Recognition of a Phytophthora fragariae hydroxylase domain by a minibinder

The surface covered by the binder ran from an exposed strand edge of the target, across its amino-terminal helix, to another strand edge beyond. The target was an aspartyl/asparaginyl/proline hydroxylase domain-containing protein from Phytophthora fragariae, possibly a single domain of it, and the binder had 63 residues.

Target sequence: MALLNRKAYKKLKDEATLLIKKFHMRWQPNQWAALKSLPGGEEQDPHRDIPAVEIGKARKKFSEIQAGLIVGLTENPKLVLYPKCFAVADPRRRTEVLLGAGDCVIFRGDVIHSGAAFTELNYRIHCVLTIKGIKWGADATEFAPPPAYKCEFCPFMAPTKLQVSNHKRGCLRNPARAANRARDRDLNEKGKF

Starting binder: MEILKKGDDFVVISMKITIPKSDFLNIVELLEEISLRDRDKSENVTRWFLGDDDVEFVATFFF

Here is the predicted structure of the unmutated complex.
């Protein structure tokens, strides 16, 4: 392994560490890894990498949140995020974050994300931004399911059939909405309701 | 630092001001060498944990 290549990696880690401190004094890079994605693979299922118990420790002790960091090494890096999703991966919030080679993305540690699919061989560096004063154990993948039930007329989703049913009655895209309103007026005029 | 994009729950930042392109290419060459030494498994994505020692790499594969 060439000494120049090891020095380049060390420089990347050092510069990323300086960058991180400008964002947040309590963040510490931890668990450095390289990732390789083959062309033609599938997008990973939505998940978090930081266990809920670790998220809880940081919030309770310091009112802090961990983060993920990815440095793109090859052209066309990207990360799939579900902004504002912390438990359930709402497909309507799926967002592709595009990077150039030599760019990095910092993303909130409890936000749902996926490894992207790539059309060419992709290399990237990853670490977890842990919180000073909290011993870091290890990551663990926690997959995030989609919402269980969907409105058939619009992108609305809910955890229960009842919540979707209640939404559907008044959904602006429901073709029966106007008929429902007309029927209710007719019944009122006839004194039935 | 140069913030390229900011959105909900993420920020994209350029490192190119402080790290030359040749350094990124050297890191890719290192990872390609490590990848060629190791037998591929059925996984589309491979992860190597890099060691805490800044002068050495430690590789661990997903299988």
């Amino acid at each position: 392994m060439a000494l120049l290549n090891r020095k380049a990696y060390k420089k990347l880690k050092d510069e990323a560490t300086l960058l991180i401190k400008k964002f947040h004094m309590r963040w510490q890079p931890n668990q450095w890894a390289a990732l390789k994605s083959l062309p033609g693979g599938e997008e990973q299922d939505p998940h978090r990498d930081i266990p809920a118990v670790e998220i809880g420790k940081a919030r309770k002790k310091f009112s802090e949140i961990q983060a993920g960091l990815i440095v793109g090494l090859t052209e066309n890096p990207k990360l799939v995020l579900y902004p504002k999703c912390f438990a359930v991966a709402d497909p309507r919030r799926r967002t592709e974050v595009l990077l150039g080679a030599g760019d990095c993305v910092i993303f909130r540690g409890d936000v749902i994300h996926s490894g992207a699919a790539f059309t060419e061989l992709n290399y990237r560096i990853h670490c977890v931004l842990t919180i000073k004063g909290i011993k870091w154990g290890a990551d663990a993948t926690e997959f995030a399911p989609p919402p269980a039930y969907k409105c058939e007329f619009c992108p609305f989703m809910a955890p229960t059939k009842l919540q979707v049913s209640n939404h559907k009655r008044g959904c602006l895209r429901n073709p029966a909405r106007a008929a429902n309103r007309a029927r209710d007026r007719d019944l009122n005029e006839k004194g039935k309701f | 630092m140069e913030i390229l994009k900011k959105g909900d729950d993420f920020v994209v930042i350029s490192m190119k001001i402080t790290i030359p392109k040749s350094d990124f290419l050297n890191i890719v060459e290192l990872l390609e060498e490590i990848s060629l030494r190791d037998r591929d498994k059925s996984e589309n994505v491979t992860r190597w944990f890099l060691g805490d020692d800044d002068v050495e790499f430690v590789a661990t594969f997903f299988f």

All structures and outcomes described here were computed, and none was tested by experiment. In the starting model, the binder's second strand paired with the target's backbone from Cys104 to Arg108. A loop and helix then crossed the target's helix near Ala8, Tyr9 and Leu12, and the binder's third strand paired with the target between Trp32 and Lys36. Each design was made by substitution in the best binder so far, called the reference, and compared with it.

1. With valine 11 to alanine, lysine 16 to proline, aspartate 23 to alanine and valine 28 to arginine, the binder was predicted to grip the target less well. Its Ala11 kept the backbone bond to the target's Ile106 and still met Phe23. The substitutions at 16 and 23, however, removed salt bridges to the target's Asp103 and Lys11, and that at 28 gave up packing against its Leu73 and Tyr123. Any of these losses could have contributed, and the starting binder remained the reference.

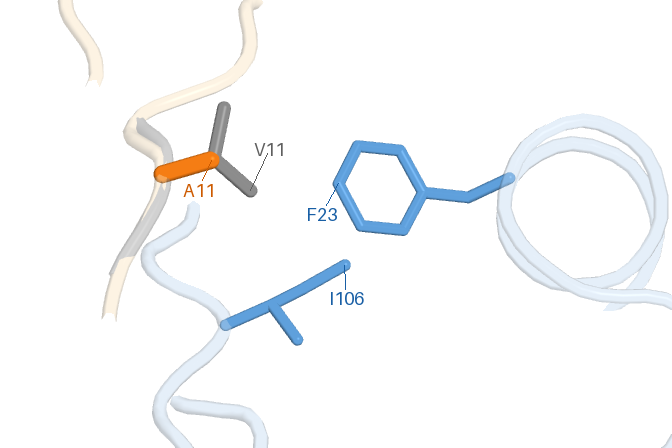
Valine 11 to alanine beside the target's Phe23 and Ile106, with the old side chain gray, the new one orange and target residues blue. Each close-up shows one of several predicted models, with close polar atoms joined by dashes; the text goes by what most predictions agree on, which may be fewer bonds.

2. Serine 35 to alanine, asparagine 44 to isoleucine, valine 45 to glutamine and leucine 50 to isoleucine were evaluated together, and the predicted effect on binding was strongly unfavorable. No reliable placement of the binder emerged. In the reference, its Ser35 had hydrogen-bonded to the target's Lys36, while its Asn44 and Leu50 had made backbone bonds to Leu38 and Trp32 at opposite ends of the third strand. That pairing may have been disturbed, but no single cause could be identified, and the set was discarded.

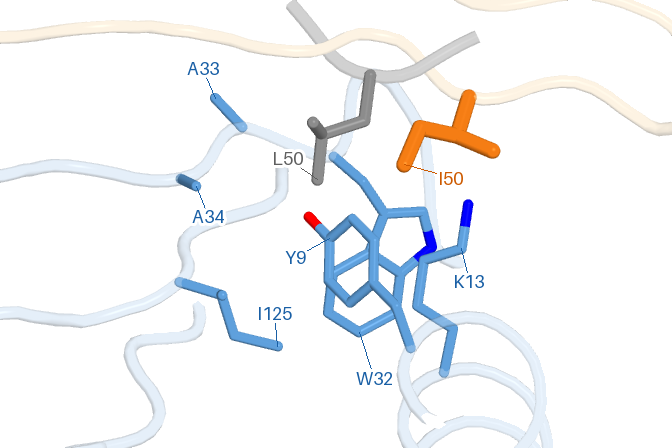
Leucine 50 to isoleucine, with the target's Tyr9, Trp32, Ala33 and Ala34.

3. The binder with valine 12 to arginine, isoleucine 19 to valine, asparagine 44 to phenylalanine and phenylalanine 57 to isoleucine was a far weaker predicted hit than the reference. Again the model could not place it with confidence. The binder's Val12 had rested on the target's Leu99 and Val105, a nonpolar patch that would plausibly resist a long, charged side chain. The other substitutions altered positions facing the target's helix and its Leu38 loop, so they could not be excluded as causes. None was kept.

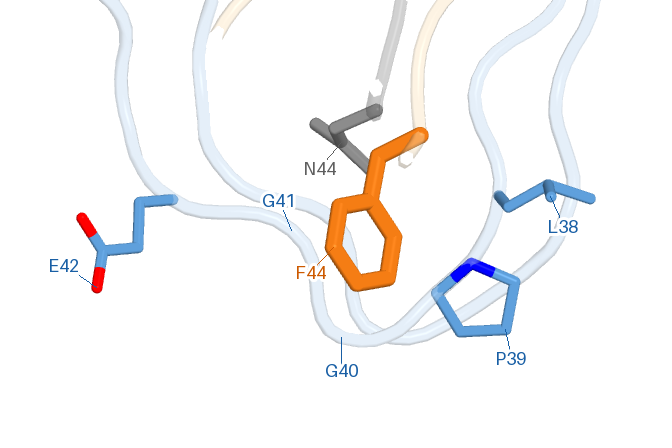
Asparagine 44 to phenylalanine beside the target's loop from Leu38 to Glu42.

4. Carrying serine 14 to proline, isoleucine 19 to valine, glutamate 32 to aspartate and arginine 47 to glutamine, the binder formed a weaker modelled interaction than the reference and was set aside. Its Gln47 still lay against the target's Ala33 and Leu35, but the salt bridge to Asp139 was gone, and its shorter Val19 no longer reached the target's Leu12. Proline, lacking an amide hydrogen, may also have suited the second strand poorly. A new hydrogen bond from the binder's Asp32 to the target's Tyr123 apparently did not compensate.

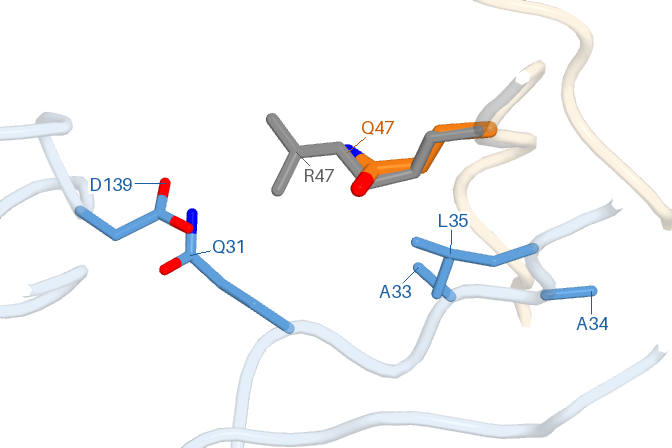
Arginine 47 to glutamine, with the target's Ala33, Leu35 and Asp139.

5. The substitution of threonine 46 to alanine was predicted to be neutral for binding. This residue of the binder's third strand met the target through a backbone hydrogen bond to Lys36, which alanine made equally. The threonine side chain therefore seemed to contribute little, and the reference stood.

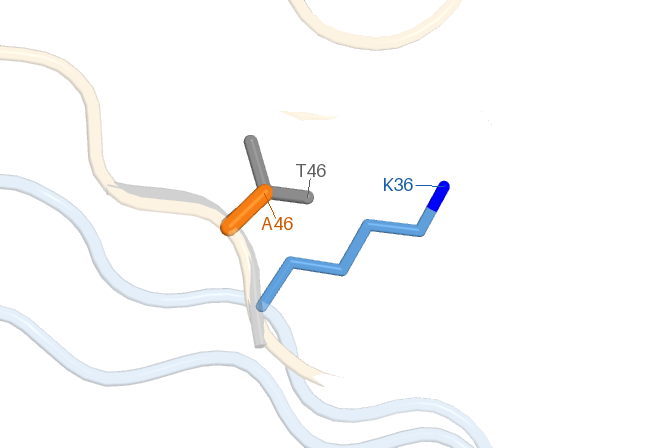
Threonine 46 to alanine opposite the target's Lys36.

6. The complex with the binder bearing aspartate 23 to tyrosine was predicted to be tighter than that of the reference. In the binder's helix, the aspartate had touched the target's Ala8 and formed a salt bridge with Lys11, whereas tyrosine packed against both. An exposed salt bridge often yields little because water competes for its charges, and a ring covering the alanine and the hydrocarbon part of the lysine probably offered more. This design became the reference.

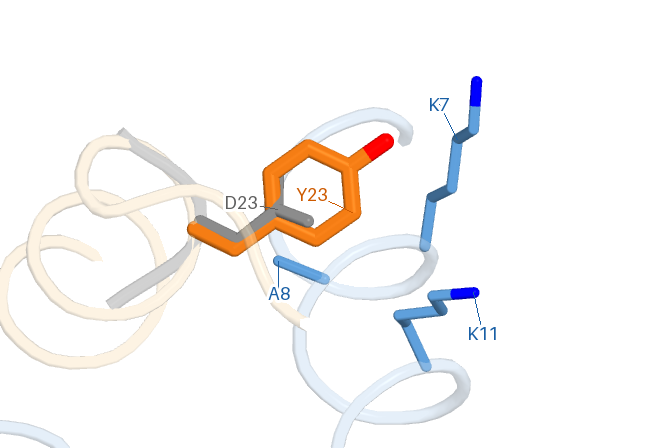
Aspartate 23 to tyrosine, with the target's Lys7, Ala8 and Lys11.

7. With isoleucine 27 to alanine, the binder was expected to hold the target less firmly. The isoleucine had projected from the binder's helix among the target's Ala8, Tyr9, Leu12 and Leu73. Alanine retained Tyr9 and Leu73, and its backbone hydrogen-bonded to Tyr9, but it lost Ala8 and Leu12. A methyl group was presumably too small to fill this hydrophobic site, and isoleucine was retained.

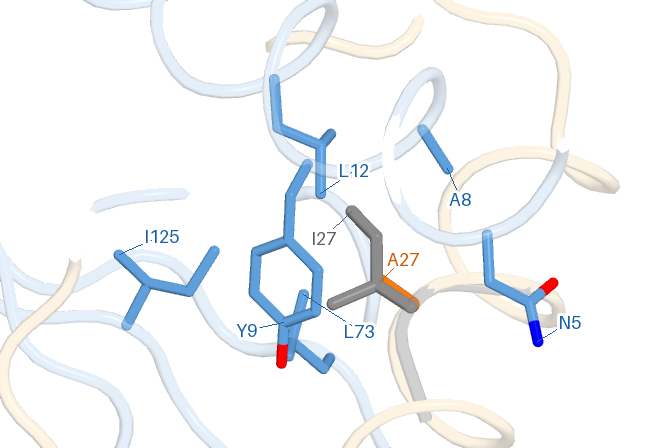
Isoleucine 27 to alanine among the target's Ala8, Tyr9, Leu12 and Leu73.

8. Lysine 41 to glutamate was evaluated, and its computed effect on binding was neutral. The lysine, in a binder loop, had made no lasting contact, and glutamate only grazed the target's Leu38. A salt bridge between the binder's Asp52 and the target's Lys13 disappeared without evident cost. The charge reversal was probably tolerated because it lay at the margin of the interface, and it was not adopted.

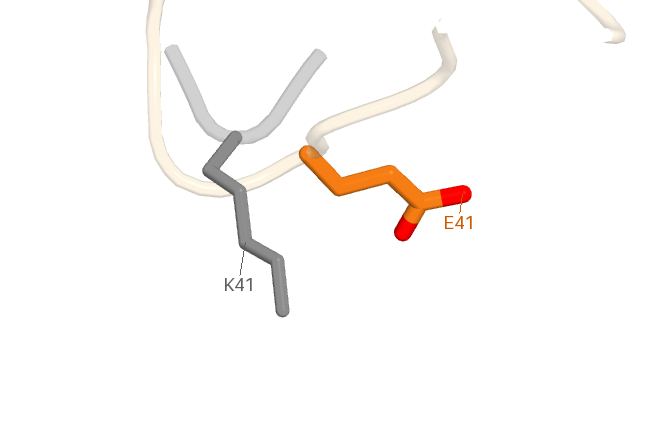
Lysine 41 to glutamate, with the old binder laid onto the new pose and no target residue near enough to be drawn.

9. The binder with asparagine 44 to lysine, phenylalanine 49 to valine, phenylalanine 61 to arginine and phenylalanine 62 to serine was a stronger predicted hit and became the reference. Its Lys44 preserved the backbone bond to the target's Leu38, added a hydrogen bond to the backbone of Pro39, and lay along Gly40 and Gly41. A long, flexible side chain with a donor at its tip plausibly suited this open loop. The three phenylalanines had made little or no contact with the target, but their replacement might have affected the binder's own fold, so lysine could not be given sole credit.

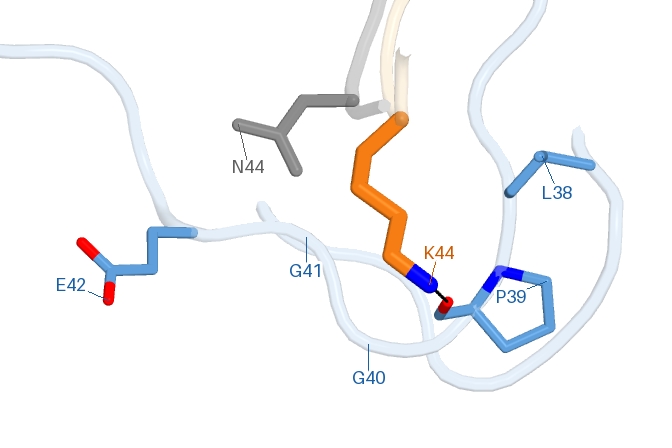
Asparagine 44 to lysine beside the target's Leu38, Pro39, Gly40 and Gly41.

10. Carrying aspartate 9 to glutamate, the binder formed a modelled interaction that matched that of the reference. Just ahead of the second strand, the glutamate kept both the hydrogen bond to the backbone of the target's Lys84 and the backbone pairing with Arg108, while exchanging contact with Phe86 for Pro83. The site seemed to accept a carboxylate at either length. Aspartate stayed.

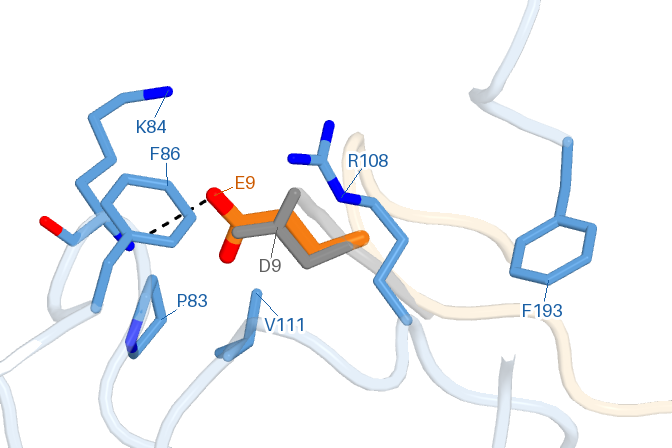
Aspartate 9 to glutamate, with the target's Pro83, Lys84, Phe86, Arg108 and Val111.

11. The combination of aspartate 8 to leucine, valine 12 to tyrosine, phenylalanine 24 to asparagine and asparagine 26 to histidine was predicted to hurt binding severely and was dropped. The binder's Tyr12 took over the site on the target's Leu81, Val97, Val105 and Phe107 that its Phe10 had held, and its Val11 now paired with the target's Arg108. The strand thus appeared to have slipped by two residues, perhaps drawn by the competing ring. The binder's positions 8 and 9 lost their bonds to the target's Lys84, and position 24 its packing on Gly102.

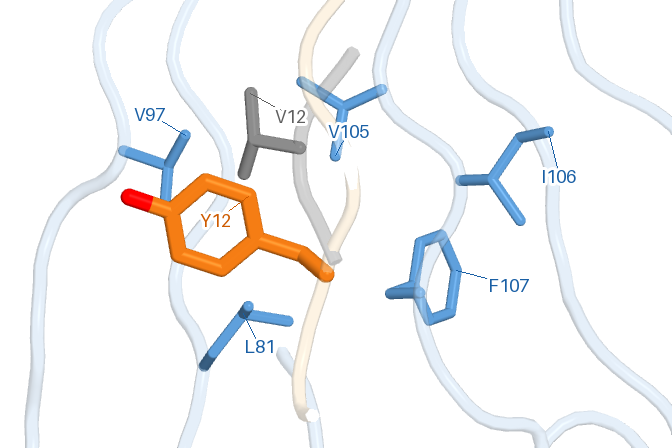
Valine 12 to tyrosine, with the old binder laid onto the new pose, near the target's Leu81, Val97, Val105 and Phe107.

12. The complex with the binder bearing aspartate 9 to leucine was likely looser, by prediction, than that of the reference. Leucine made no persistent contact, forfeiting the hydrogen bonds to the target's Lys84 and Arg108, and the binder's Phe10 bonded to Arg108 instead. Since glutamate had been tolerated here, a side chain able to accept a hydrogen bond probably helped to locate the strand. Aspartate was again retained.

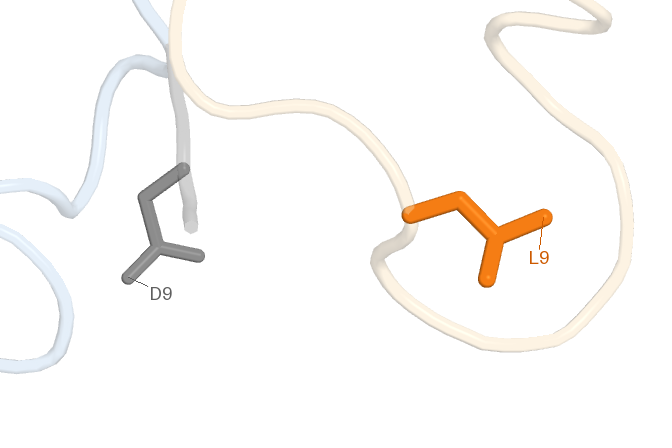
Aspartate 9 to leucine, with the old binder laid onto the new pose and no target residue within drawing distance.

13. With aspartate 8 to glutamate, leucine 30 to proline, arginine 47 to glycine and glutamate 56 to leucine, the binder was predicted to grip the target far less well. Its pose shifted. Its Glu8 formed a salt bridge with the target's Arg93 in place of Lys84, and its Gly47 lost the arginine's hold on the target's Ala33, Leu35 and Asp139. Proline within a helix and glycine within a strand both tend to be destabilizing, which may explain the movement. The reference was unchanged.

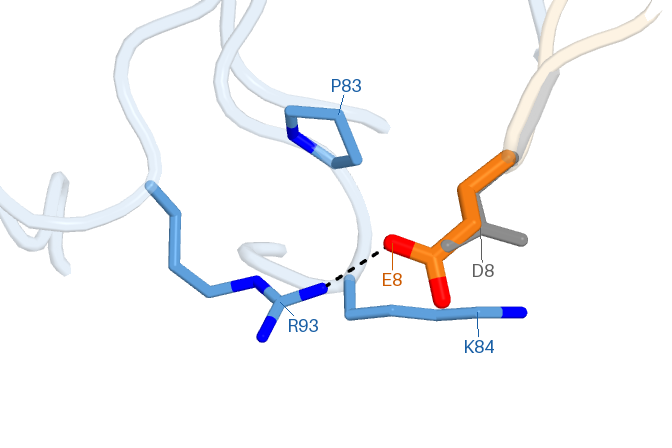
Aspartate 8 to glutamate, with the target's Pro83, Lys84 and Arg93.

14. Tyrosine 23 to aspartate, leucine 31 to phenylalanine, serine 35 to phenylalanine and leucine 50 to methionine were evaluated together, and the prediction for binding was unfavorable. The new rings on the binder's helix touched more of the target, Phe31 reaching Tyr9, Leu73 and Ile125, and Phe35 reaching Ala34, Leu35 and Tyr123. Yet position 35 lost its hydrogen bond to the target's Lys36, position 50 lost its packing on Ala33 and Ala34, and the substitution favored in design 6 was reversed. Broader contact did not ensure a better design, and the set was rejected.

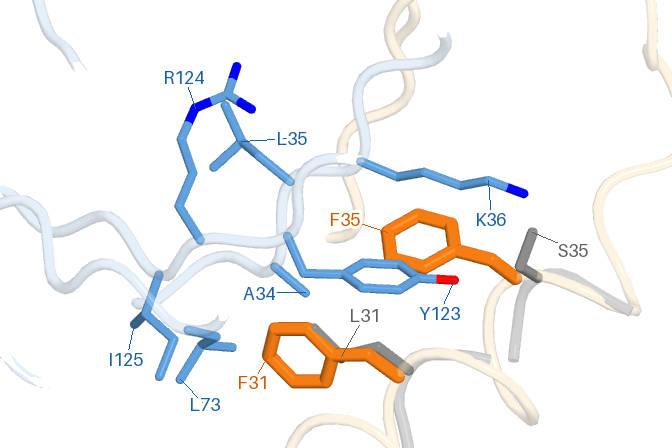
Leucine 31 and serine 35 to phenylalanine, with the target's Ala34, Lys36, Leu73, Tyr123 and Ile125.

15. The binder with asparagine 26 to leucine was a predicted hit comparable to the reference, which it did not replace. The asparagine, in the binder's helix, had touched the target's Asn5, and leucine extended this contact to Leu4 and Ala8. Meanwhile the binder's Phe24 gained the target's Leu12 as its Met15 lost it. The contacts did not explain why the added packing brought no gain.

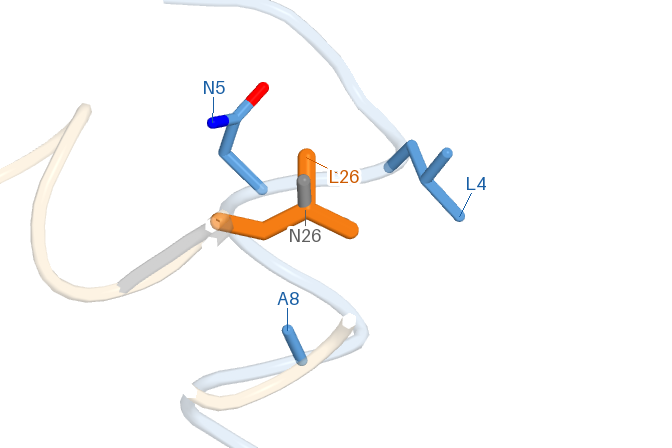
Asparagine 26 to leucine, with the target's Leu4, Asn5 and Ala8.

16. Carrying glutamate 33 to aspartate, the binder formed a computed interaction about equal to that of the reference. The glutamate, on the binder's helix, had only brushed the target's Met1 and Asn5, and the shorter aspartate made no regular contact. There had apparently been little to lose, and the reference stood.

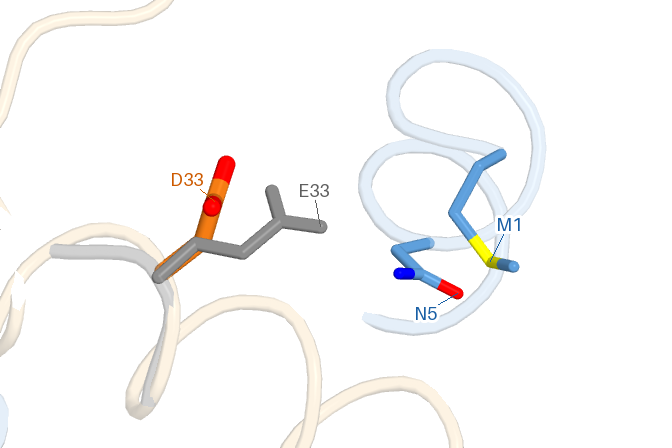
Glutamate 33 to aspartate near the target's Met1 and Asn5.

17. The combination of valine 11 to lysine, serine 14 to valine, leucine 30 to glutamate and glutamate 33 to glutamine was predicted to harm binding greatly and was not kept. The binder's Val11 had packed on the target's Phe23 and paired with Ile106, and lysine did neither. The binder's Ile13 and Met15 instead paired with the target's Ile106 and Cys104, indicating a slip opposite to that in design 11. The strand may have moved to keep a charge off the nonpolar surface, although no design tested lysine alone.

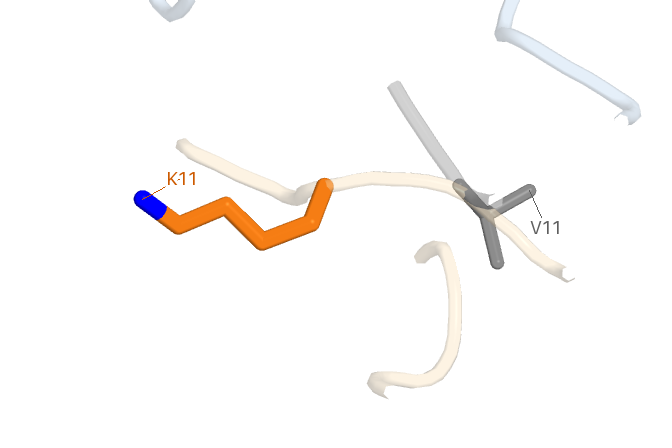
Valine 11 to lysine, with the old binder laid onto the new pose and no target residue close enough to appear.

18. The complex with the binder bearing phenylalanine 10 to methionine was predicted to be looser than that of the reference. The ring had rested among the target's Leu81, Val97, Val105 and Phe107, whereas methionine left this site and merely skimmed Arg108. The binder's Val11 paired with the target's Arg108 and its Val12 moved onto Leu81, resembling the slip in design 11. Hydrophobicity alone seemed insufficient, and the rigid ring probably held the strand in register. Phenylalanine was retained.

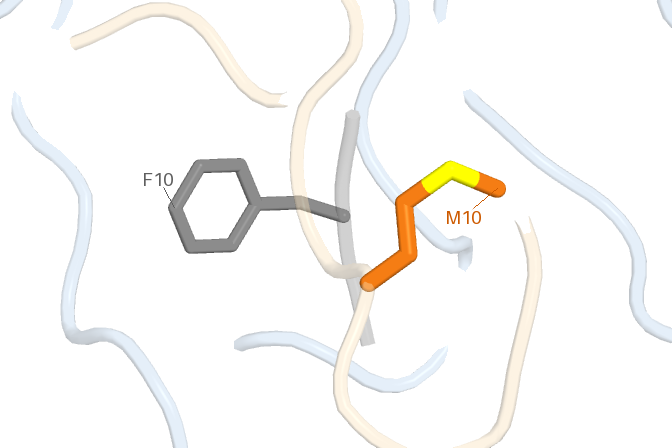
Phenylalanine 10 to methionine, with the old binder laid onto the new pose and no target residue near enough to be shown.

The best binder overall was design 9, which carried Tyr23 from design 6 together with Lys44, Val49, Arg61 and Ser62. Its interface was modelled with confidence, and it was predicted to bind better than the starting binder.

Final binder: MEILKKGDDFVVISMKITIPKSYFLNIVELLEEISLRDRDKSEKVTRWVLGDDDVEFVATRSF

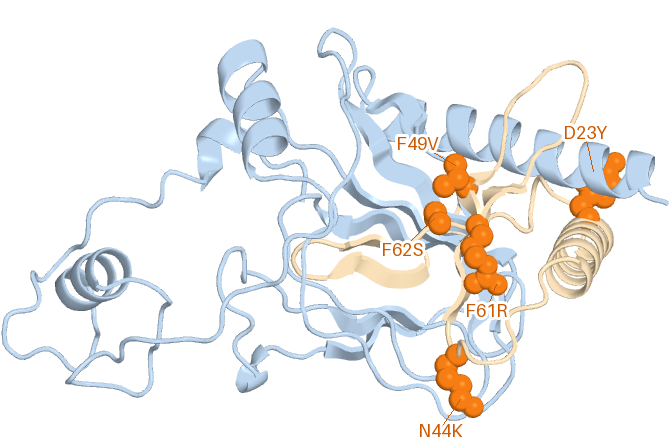
The whole final complex, with the target pale blue, the binder pale orange and the side chains that differ from the start as orange spheres.

The predictions favored a binder that paired with both strand edges of the target and filled the hydrophobic surface between them. Single substitutions gave the clearest preferences: in the binder, an acidic residue at 9 for the target's Lys84 backbone, an aromatic ring at 10 for the site around Phe107, tyrosine at 23 over Ala8 and Lys11, and a bulky aliphatic side chain at 27 against Leu12 and Leu73. Combined substitutions suggested, less firmly, compact nonpolar residues at binder positions 11 and 12, lysine at 44 beside the target's Pro39, and arginine at 47 for its Asp139. Binder positions 26, 33, 41 and 46 tolerated the substitutions tried. The predictions argued against a charge at 11 or 12, a competing ring at 12, and proline or glycine within the binder's helix and strands, although each was tested only alongside other substitutions. Most consistently, they disfavored designs in which the binder's second strand lost its register along the target's Cys104 to Arg108.